User: The target is a Halomonadaceae extradiol ring-cleavage dioxygenase class III enzyme subunit B domain-containing protein.

Target sequence: MLHSLFISHGSPSLVLSDHPARDFLVALGKRLPRPKGALVISAHFETPNLTLGSAAHPETLHDFYGFPEALYRMHYPAPGMPDTARDLAQALQENGIDAALDPSRPLDHGVWSPLSLLWPDAKVPLLPVSVPIALDTDQQLKIAARLGEYAERENLWLVGSGAATHNLGDRKTEFAEPDAWAREFHAWARDTAEAGDLKAIANWQRLAPHARYAHPTPEHFLPLLMSMGAMRGQPMQALHESFSFGNLSMLVLASASLASSWKQAA

Starting nanobody, numbered sequentially along the chain: QVQLVESGGGMVQPGGSLRLSCAASGFTFKNIKMSWVRRAPGKGPEWVSTINYNGSYANYADSVKGRFTISRDNAKNTLYLQMNSLKPEDTALYYCAAKGSDGGFEHWGQGTQVTVSS

This is the structural model for those sequences.
Amino acid sequence: MLHSLFISHGSPSLVLSDHPARDFLVALGKRLPRPKGALVISAHFETPNLTLGSAAHPETLHDFYGFPEALYRMHYPAPGMPDTARDLAQALQENGIDAALDPSRPLDHGVWSPLSLLWPDAKVPLLPVSVPIALDTDQQLKIAARLGEYAERENLWLVGSGAATHNLGDRKTEFAEPDAWAREFHAWARDTAEAGDLKAIANWQRLAPHARYAHPTPEHFLPLLMSMGAMRGQPMQALHESFSFGNLSMLVLASASLASSWKQAA
Amino acid sequence: QVQLVESGGGMVQPGGSLRLSCAASGFTFKNIKMSWVRRAPGKGPEWVSTINYNGSYANYADSVKGRFTISRDNAKNTLYLQMNSLKPEDTALYYCAAKGSDGGFEHWGQGTQVTVSS
């Protein structure tokens, strides 16, 4: 059974915030078991075709500007998984999927910001996985299914880090109420993931309400799509729902396996 | 304070070449993906090209693919756009743009004019 999370990673400033999503991620890390390693699909690792980070000691990338100085001092020294990255690339190639290796890929804030809350000691090894932005949704789902099979076989977690809604042009103050378009897209994404509806998610740009407005560019949604693809039609469960900066969904979804662990640890 | 200063524009005949530069300051340039955007007379902004933080990946609008090359020199905090085989349709004000990840701020320079005419 695959252990998988989709995390809306929010603003880089989430780690410094009083927002309920921050407290939820801290609590989630305390209550869940710890994986021996995780594949992390980050919205901020954009490549045309699939690329795997293969650094042994990936650096911390501060891929933002205009934030408090404290964020630029943060370092998340989680180990990489270079042997696993090479093994995964070979397994993918045997299934007709070309995957490049990037031996210098750092951890972007989509990785370290939410994971610094989940696993603050930075001891869980991480394998960064790109969003392959040049591929269509059917190809993205096929790749995700192979990633999910590999992660399940190797007893690794699969974590998608993105956003259920992402229109920074319609950002409000941190605790403002969401607009109807944000609530409606969020609800569609949640319900689709909870149904395990791969046909609906493959057509999200056409089927989801407000799809173009909620994601003027698709990269922040692709980790949710790929997390669902990795689950191969098994439903996910929403463990947390809130909004940050008005319209930025902070949805967190989990595989049934992790949702059960969350409920039992209460 | 973020500053982006474009240069290298000018007048050129069809089929000619120009190289645009963008000098960046006020942020850690080497960590940020950068874009070129253009605005033709009477039209809205059109995305031209984007390059990732270390220059290992670039993408282009279909209208310029094969003719334009984006590059960066992180040691000099400078973004470039090499424009070859220029067409009258490439006439526009060209902007260097920095989009902060999830931080919400987008900064554009003043732009540099490229005019392609026979």

Advisor: All structures and effects on binding here are computed, not measured, and reflect how a structure prediction model judges the interface.

User: The first trial is H107->D, in the nanobody's CDR3. What happens?

Advisor: H107 rests against target Y65 and hydrogen bonds to it. The mutation comes out ahead in the prediction and becomes the current lead. Aspartate keeps both interactions, while binder S101 gains contact with target P12 and binder F105 loses its backbone hydrogen bond to Y65. A carboxylate may be a better partner for the tyrosine hydroxyl.

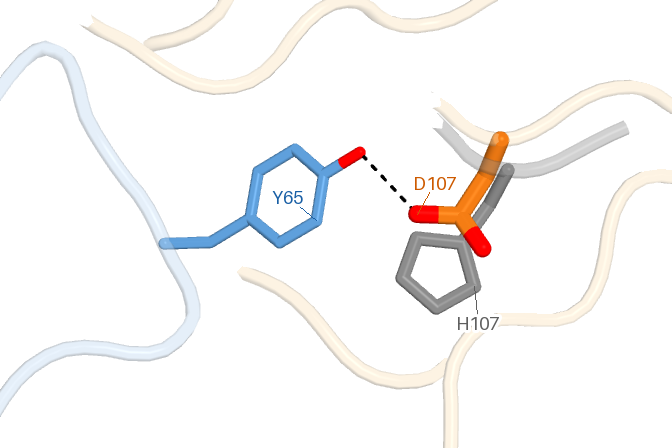
H107->D beside target Y65, with the old side chain gray, the new one orange and target residues blue. Dashes in these pictures mark polar contacts in a single prediction; only those that persist from model to model count as bonds in the text.

User: What about Y53->R in CDR2?

Advisor: Y53 lies against target L61 and P106. With arginine, predicted binding is weaker than the current lead's. It reaches the same residues but brings positive charge near target R105, so repulsion and the missing aromatic ring may both contribute.

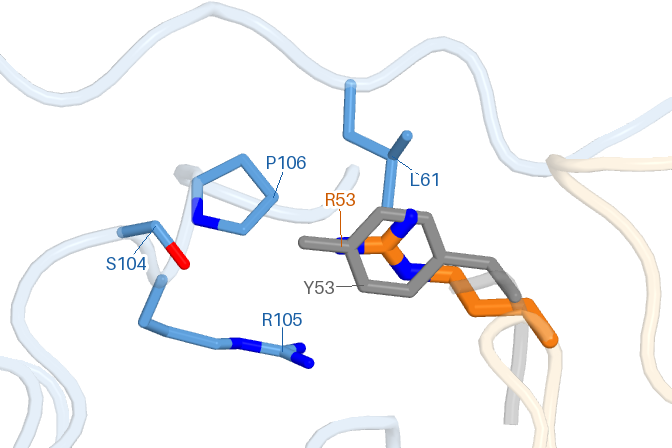
Y53->R with target L61, R105 and P106.

User: And Y57->R, in the same loop?

Advisor: Y57 leans on target T47. This mutation is predicted to be very damaging. Arginine keeps that contact and adds a hydrogen bond to target T51, so the contacts do not explain the loss.

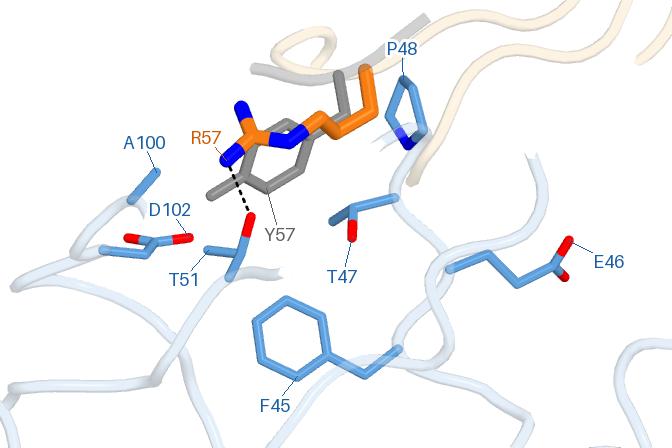
Y57->R with target T47, P48 and T51.

User: What does reversing a CDR3 charge with K99->D do?

Advisor: K99 only grazes target Y65. Predicted affinity is about the same, and the current lead stays. Aspartate is equally peripheral, which may be why the charge matters little, although binder S101 loses contact with target P12.

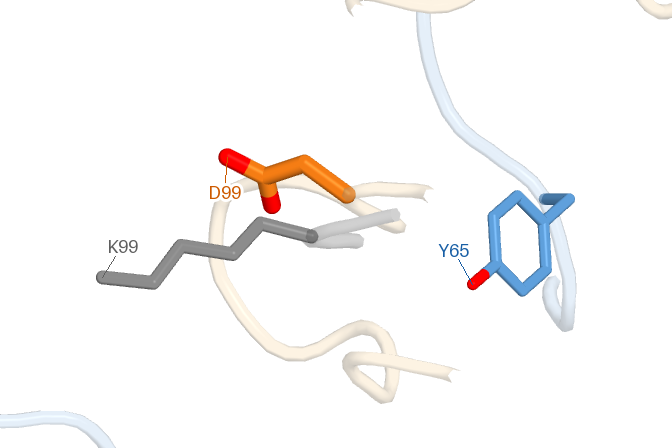
K99->D near target Y65.

User: How does N31->W in CDR1 fare?

Advisor: N31 contacts target L61 and H62 and hydrogen bonds to the H62 backbone. The variant is far less likely to bind, by the model. Tryptophan still touches both residues but loses the hydrogen bond, suggesting that bulk cannot replace a small, well-placed polar group.

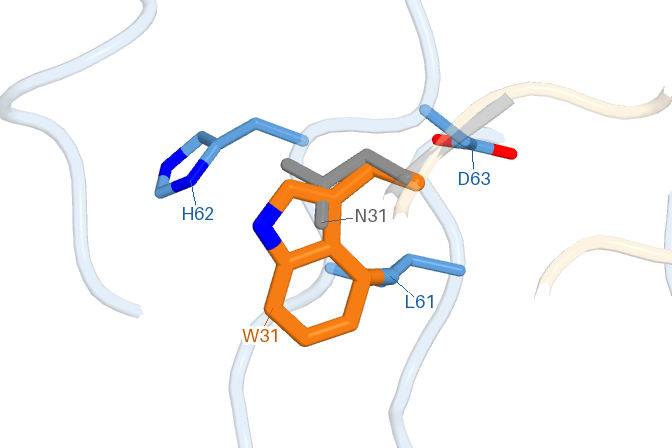
N31->W with target L61, H62 and D63.

User: What if CDR3 takes G103->H?

Advisor: G103 makes only glancing contact with target L168. Predicted binding is stronger, so the mutation joins H107->D in the current lead. Histidine itself merely brushes target R171. However, binder G100 and D102 gain backbone hydrogen bonds to the target Y65 backbone, and binder S101 moves from target P12 onto Y65. The benefit is probably indirect, through a reshaped loop.

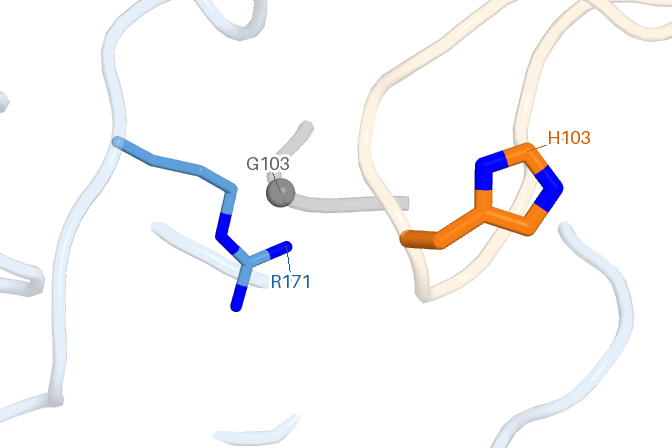
G103->H near target R171, with the old binder overlaid on the new pose.

User: Back in CDR2, what does Y53->G do?

Advisor: The Y53 ring sits on target L61 and P106. Without it, predicted affinity is much lower. Glycine makes no lasting target contact and presumably leaves this hydrophobic patch uncovered. Together with the arginine result, this suggests that the patch suits an uncharged ring.

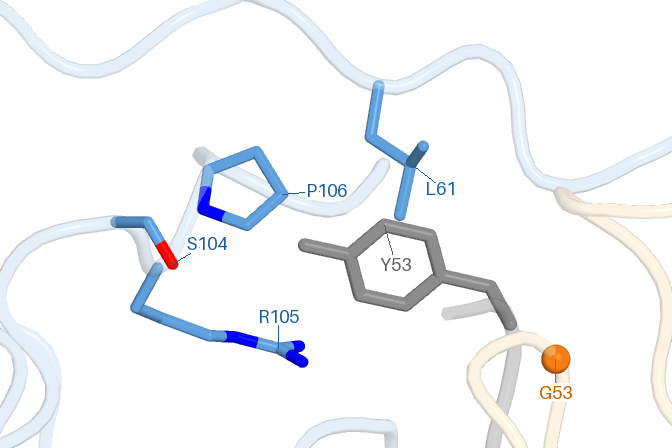
Y53->G with target L61, R105 and P106.

User: And S101->G in CDR3?

Advisor: S101 now rests on target Y65. The mutation is predicted to be tolerated, with no real gain, and is not kept. Glycine lightly touches target Y65 and F67, so the serine side chain seems to contribute little.

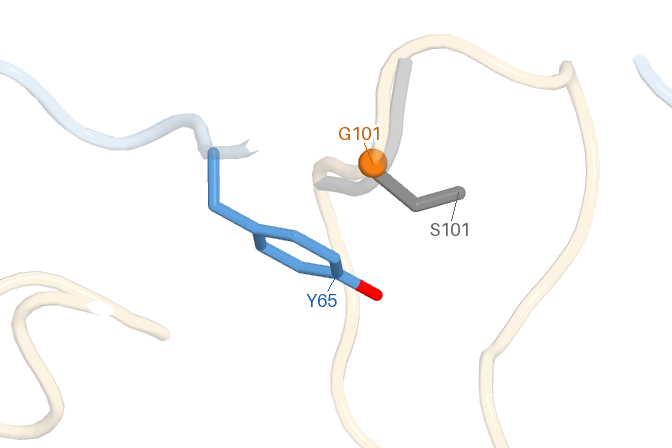
S101->G beside target Y65.

User: What about its neighbor, with G100->A?

Advisor: G100 hydrogen bonds to target Y65, backbone to backbone. Alanine comes out behind in the prediction. It keeps that bond and adds packing against Y65, but its neighbors rearrange. Binder S101 leaves Y65 for target P12 and F67, while binder D102 trades its Y65 backbone bond and target G66 contact for a hydrogen bond to target H44. Even a methyl group appears to disturb the loop's fit.

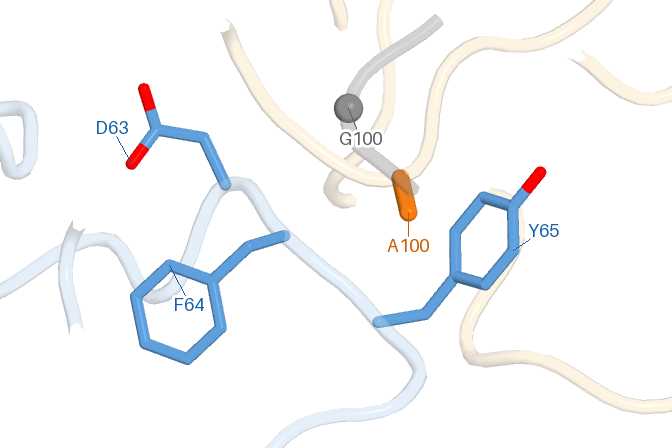
G100->A with target D63, F64 and Y65.

User: How does G100->V compare with the current lead?

Advisor: The starting point is again glycine's backbone bond to target Y65. Predicted affinity is lower with valine. The bond survives, valine meets target F64 and binder D107 gains a backbone hydrogen bond to Y65, but binder N31 stops packing against target H62. Both substitutions alter contacts elsewhere, suggesting that a side chain here is hard to accommodate.

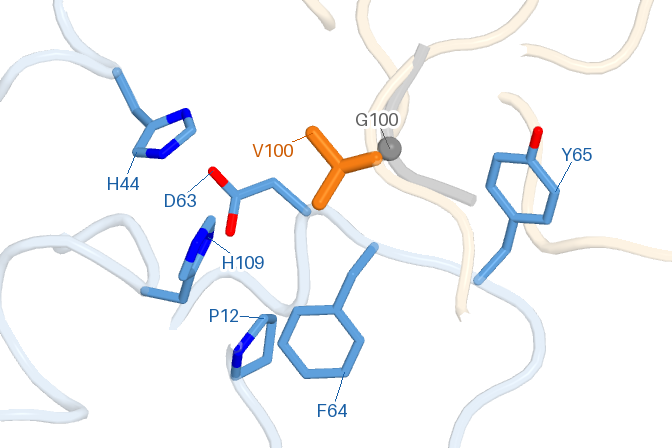
G100->V with target H44, F64 and Y65.

User: What happens with I32->W in CDR1?

Advisor: I32 nestles against target D63, F64 and Y65. The mutation falls far behind in the prediction. The model cannot place this variant with confidence, so its contacts are unknown. Tryptophan may simply be too large for the space isoleucine fills.

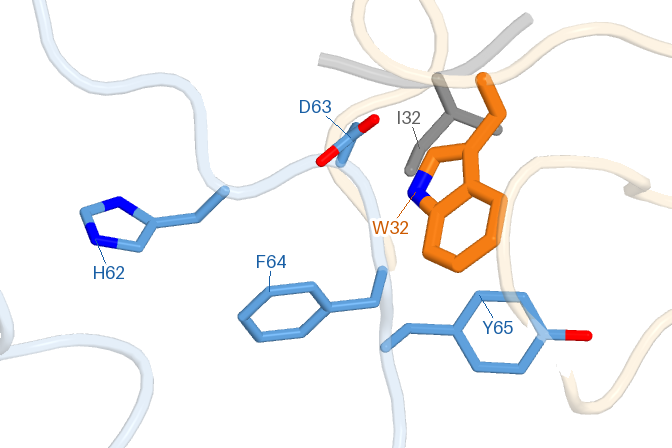
I32->W with target D63, F64 and Y65.

User: And D102->I in the binder's CDR3?

Advisor: Binder D102 lies against target G66 and F67, and its backbone hydrogen bonds to target R171 and the Y65 backbone. Predicted binding is essentially unchanged, so aspartate stays. Isoleucine preserves all these interactions, which suggests that backbone placement matters more here than charge.

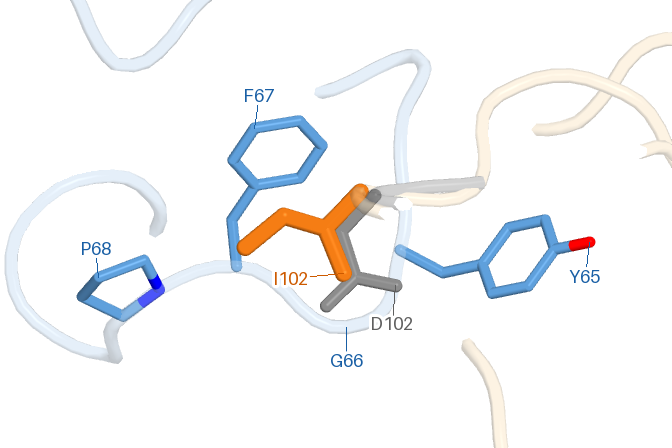
Binder D102->I with target Y65, G66 and F67.

User: What does Y57->K do in CDR2?

Advisor: In the current lead, Y57 just skims target E46 and T47. By the model, lysine makes the design much less likely to bind. It settles against T47, so lost contacts offer little explanation. Since arginine fares similarly, this position may prefer an aromatic ring or disfavor positive charge.

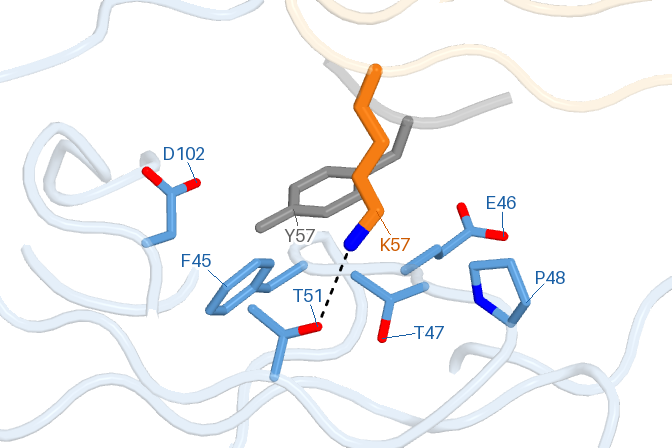
Y57->K with target E46, T47 and T51.

User: How about S101->F in CDR3?

Advisor: S101 contacts target Y65. Predicted binding is far weaker with phenylalanine. The ring reaches target S11, P12, F67 and L168, but the nanobody shifts, and its G100 and D102 lose their backbone bonds to Y65. The new hydrophobic contacts apparently cannot make up for that pairing.

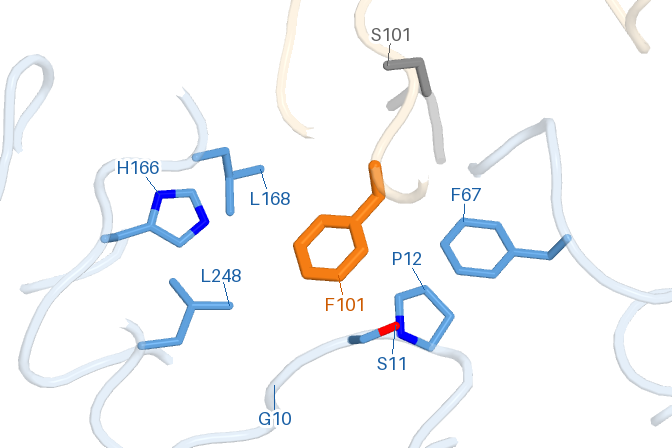
S101->F with target S11, P12, F67 and L168.

User: And K99->W, in the same loop?

Advisor: K99 has only slight contact with target Y65. Tryptophan comes out level in the prediction and is not carried forward. It hardly engages Y65 either. As with aspartate, the side chain seems too peripheral to matter much.

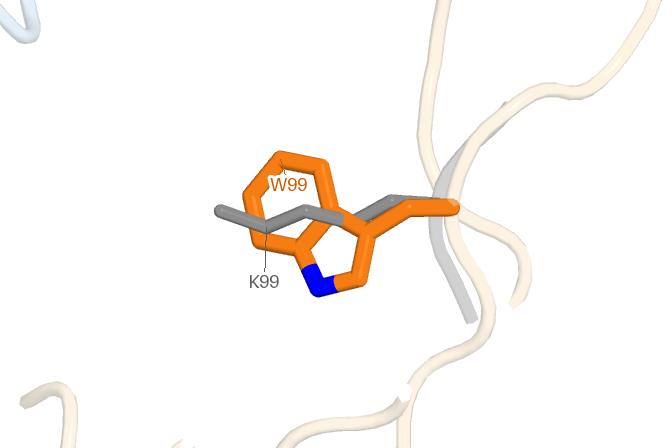
K99->W, with no target residue close enough to be drawn.

User: What does N52->D do in CDR2?

Advisor: N52 has no consistent contact with the target. The mutation is predicted to be advantageous and enters the current lead. Aspartate forms a salt bridge with target R105, the likely source of the gain. Binder K33 also gains a hydrogen bond to the target H44 backbone, while binder N31 no longer packs against target H62.

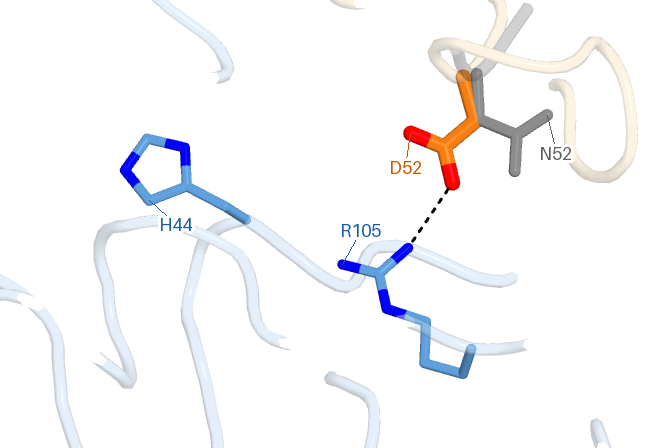
N52->D with target H44 and R105.

User: Which design is best overall?

Advisor: The one combining H107->D, G103->H and N52->D, whose predicted binding is far stronger than the starting nanobody's. Its interface is modelled with confidence.

Final sequence: QVQLVESGGGMVQPGGSLRLSCAASGFTFKNIKMSWVRRAPGKGPEWVSTIDYNGSYANYADSVKGRFTISRDNAKNTLYLQMNSLKPEDTALYYCAAKGSDHGFEDWGQGTQVTVSS

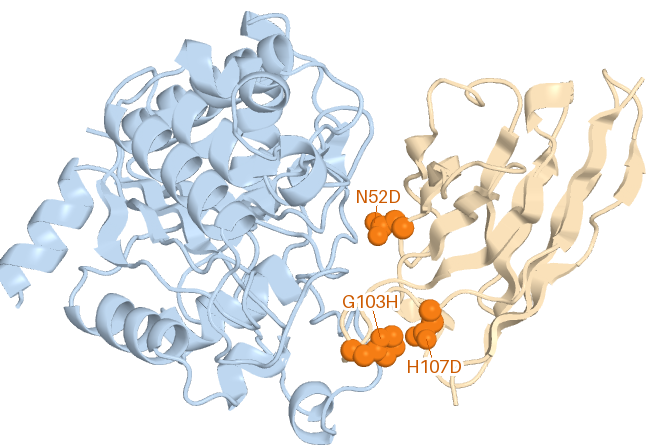
The final complex, with the target pale blue, the binder pale orange and side chains that differ from the start as orange spheres.

User: What does this target want from a binder?

Advisor: The predictions favor surrounding target Y65. Binder V2, F27, I32, A98 and S101 lie against it, D107 hydrogen bonds to it, and the backbones of binder G100 and D102 pair with its backbone. Among the residues tried, CDR3 does best with glycine at 100, a small residue at 101, histidine at 103 and aspartate at 107. Positions 99 and 102 accept very different side chains.

Elsewhere, they favor complementary charges, with binder K33 facing target E46 and binder D52 facing target R105. Binder position 31 suits a small polar side chain that bonds to the target H62 backbone. Tyrosine suits position 53, covering target L61 and P106, and position 57, which in the final design contacts target F45, T47 and T51 and hydrogen bonds to the target's own D102.

The predictions argue against positive charge at binder positions 53 and 57, removing the ring at 53, adding a side chain at 100, and placing bulky aromatics at 31, 32 or 101.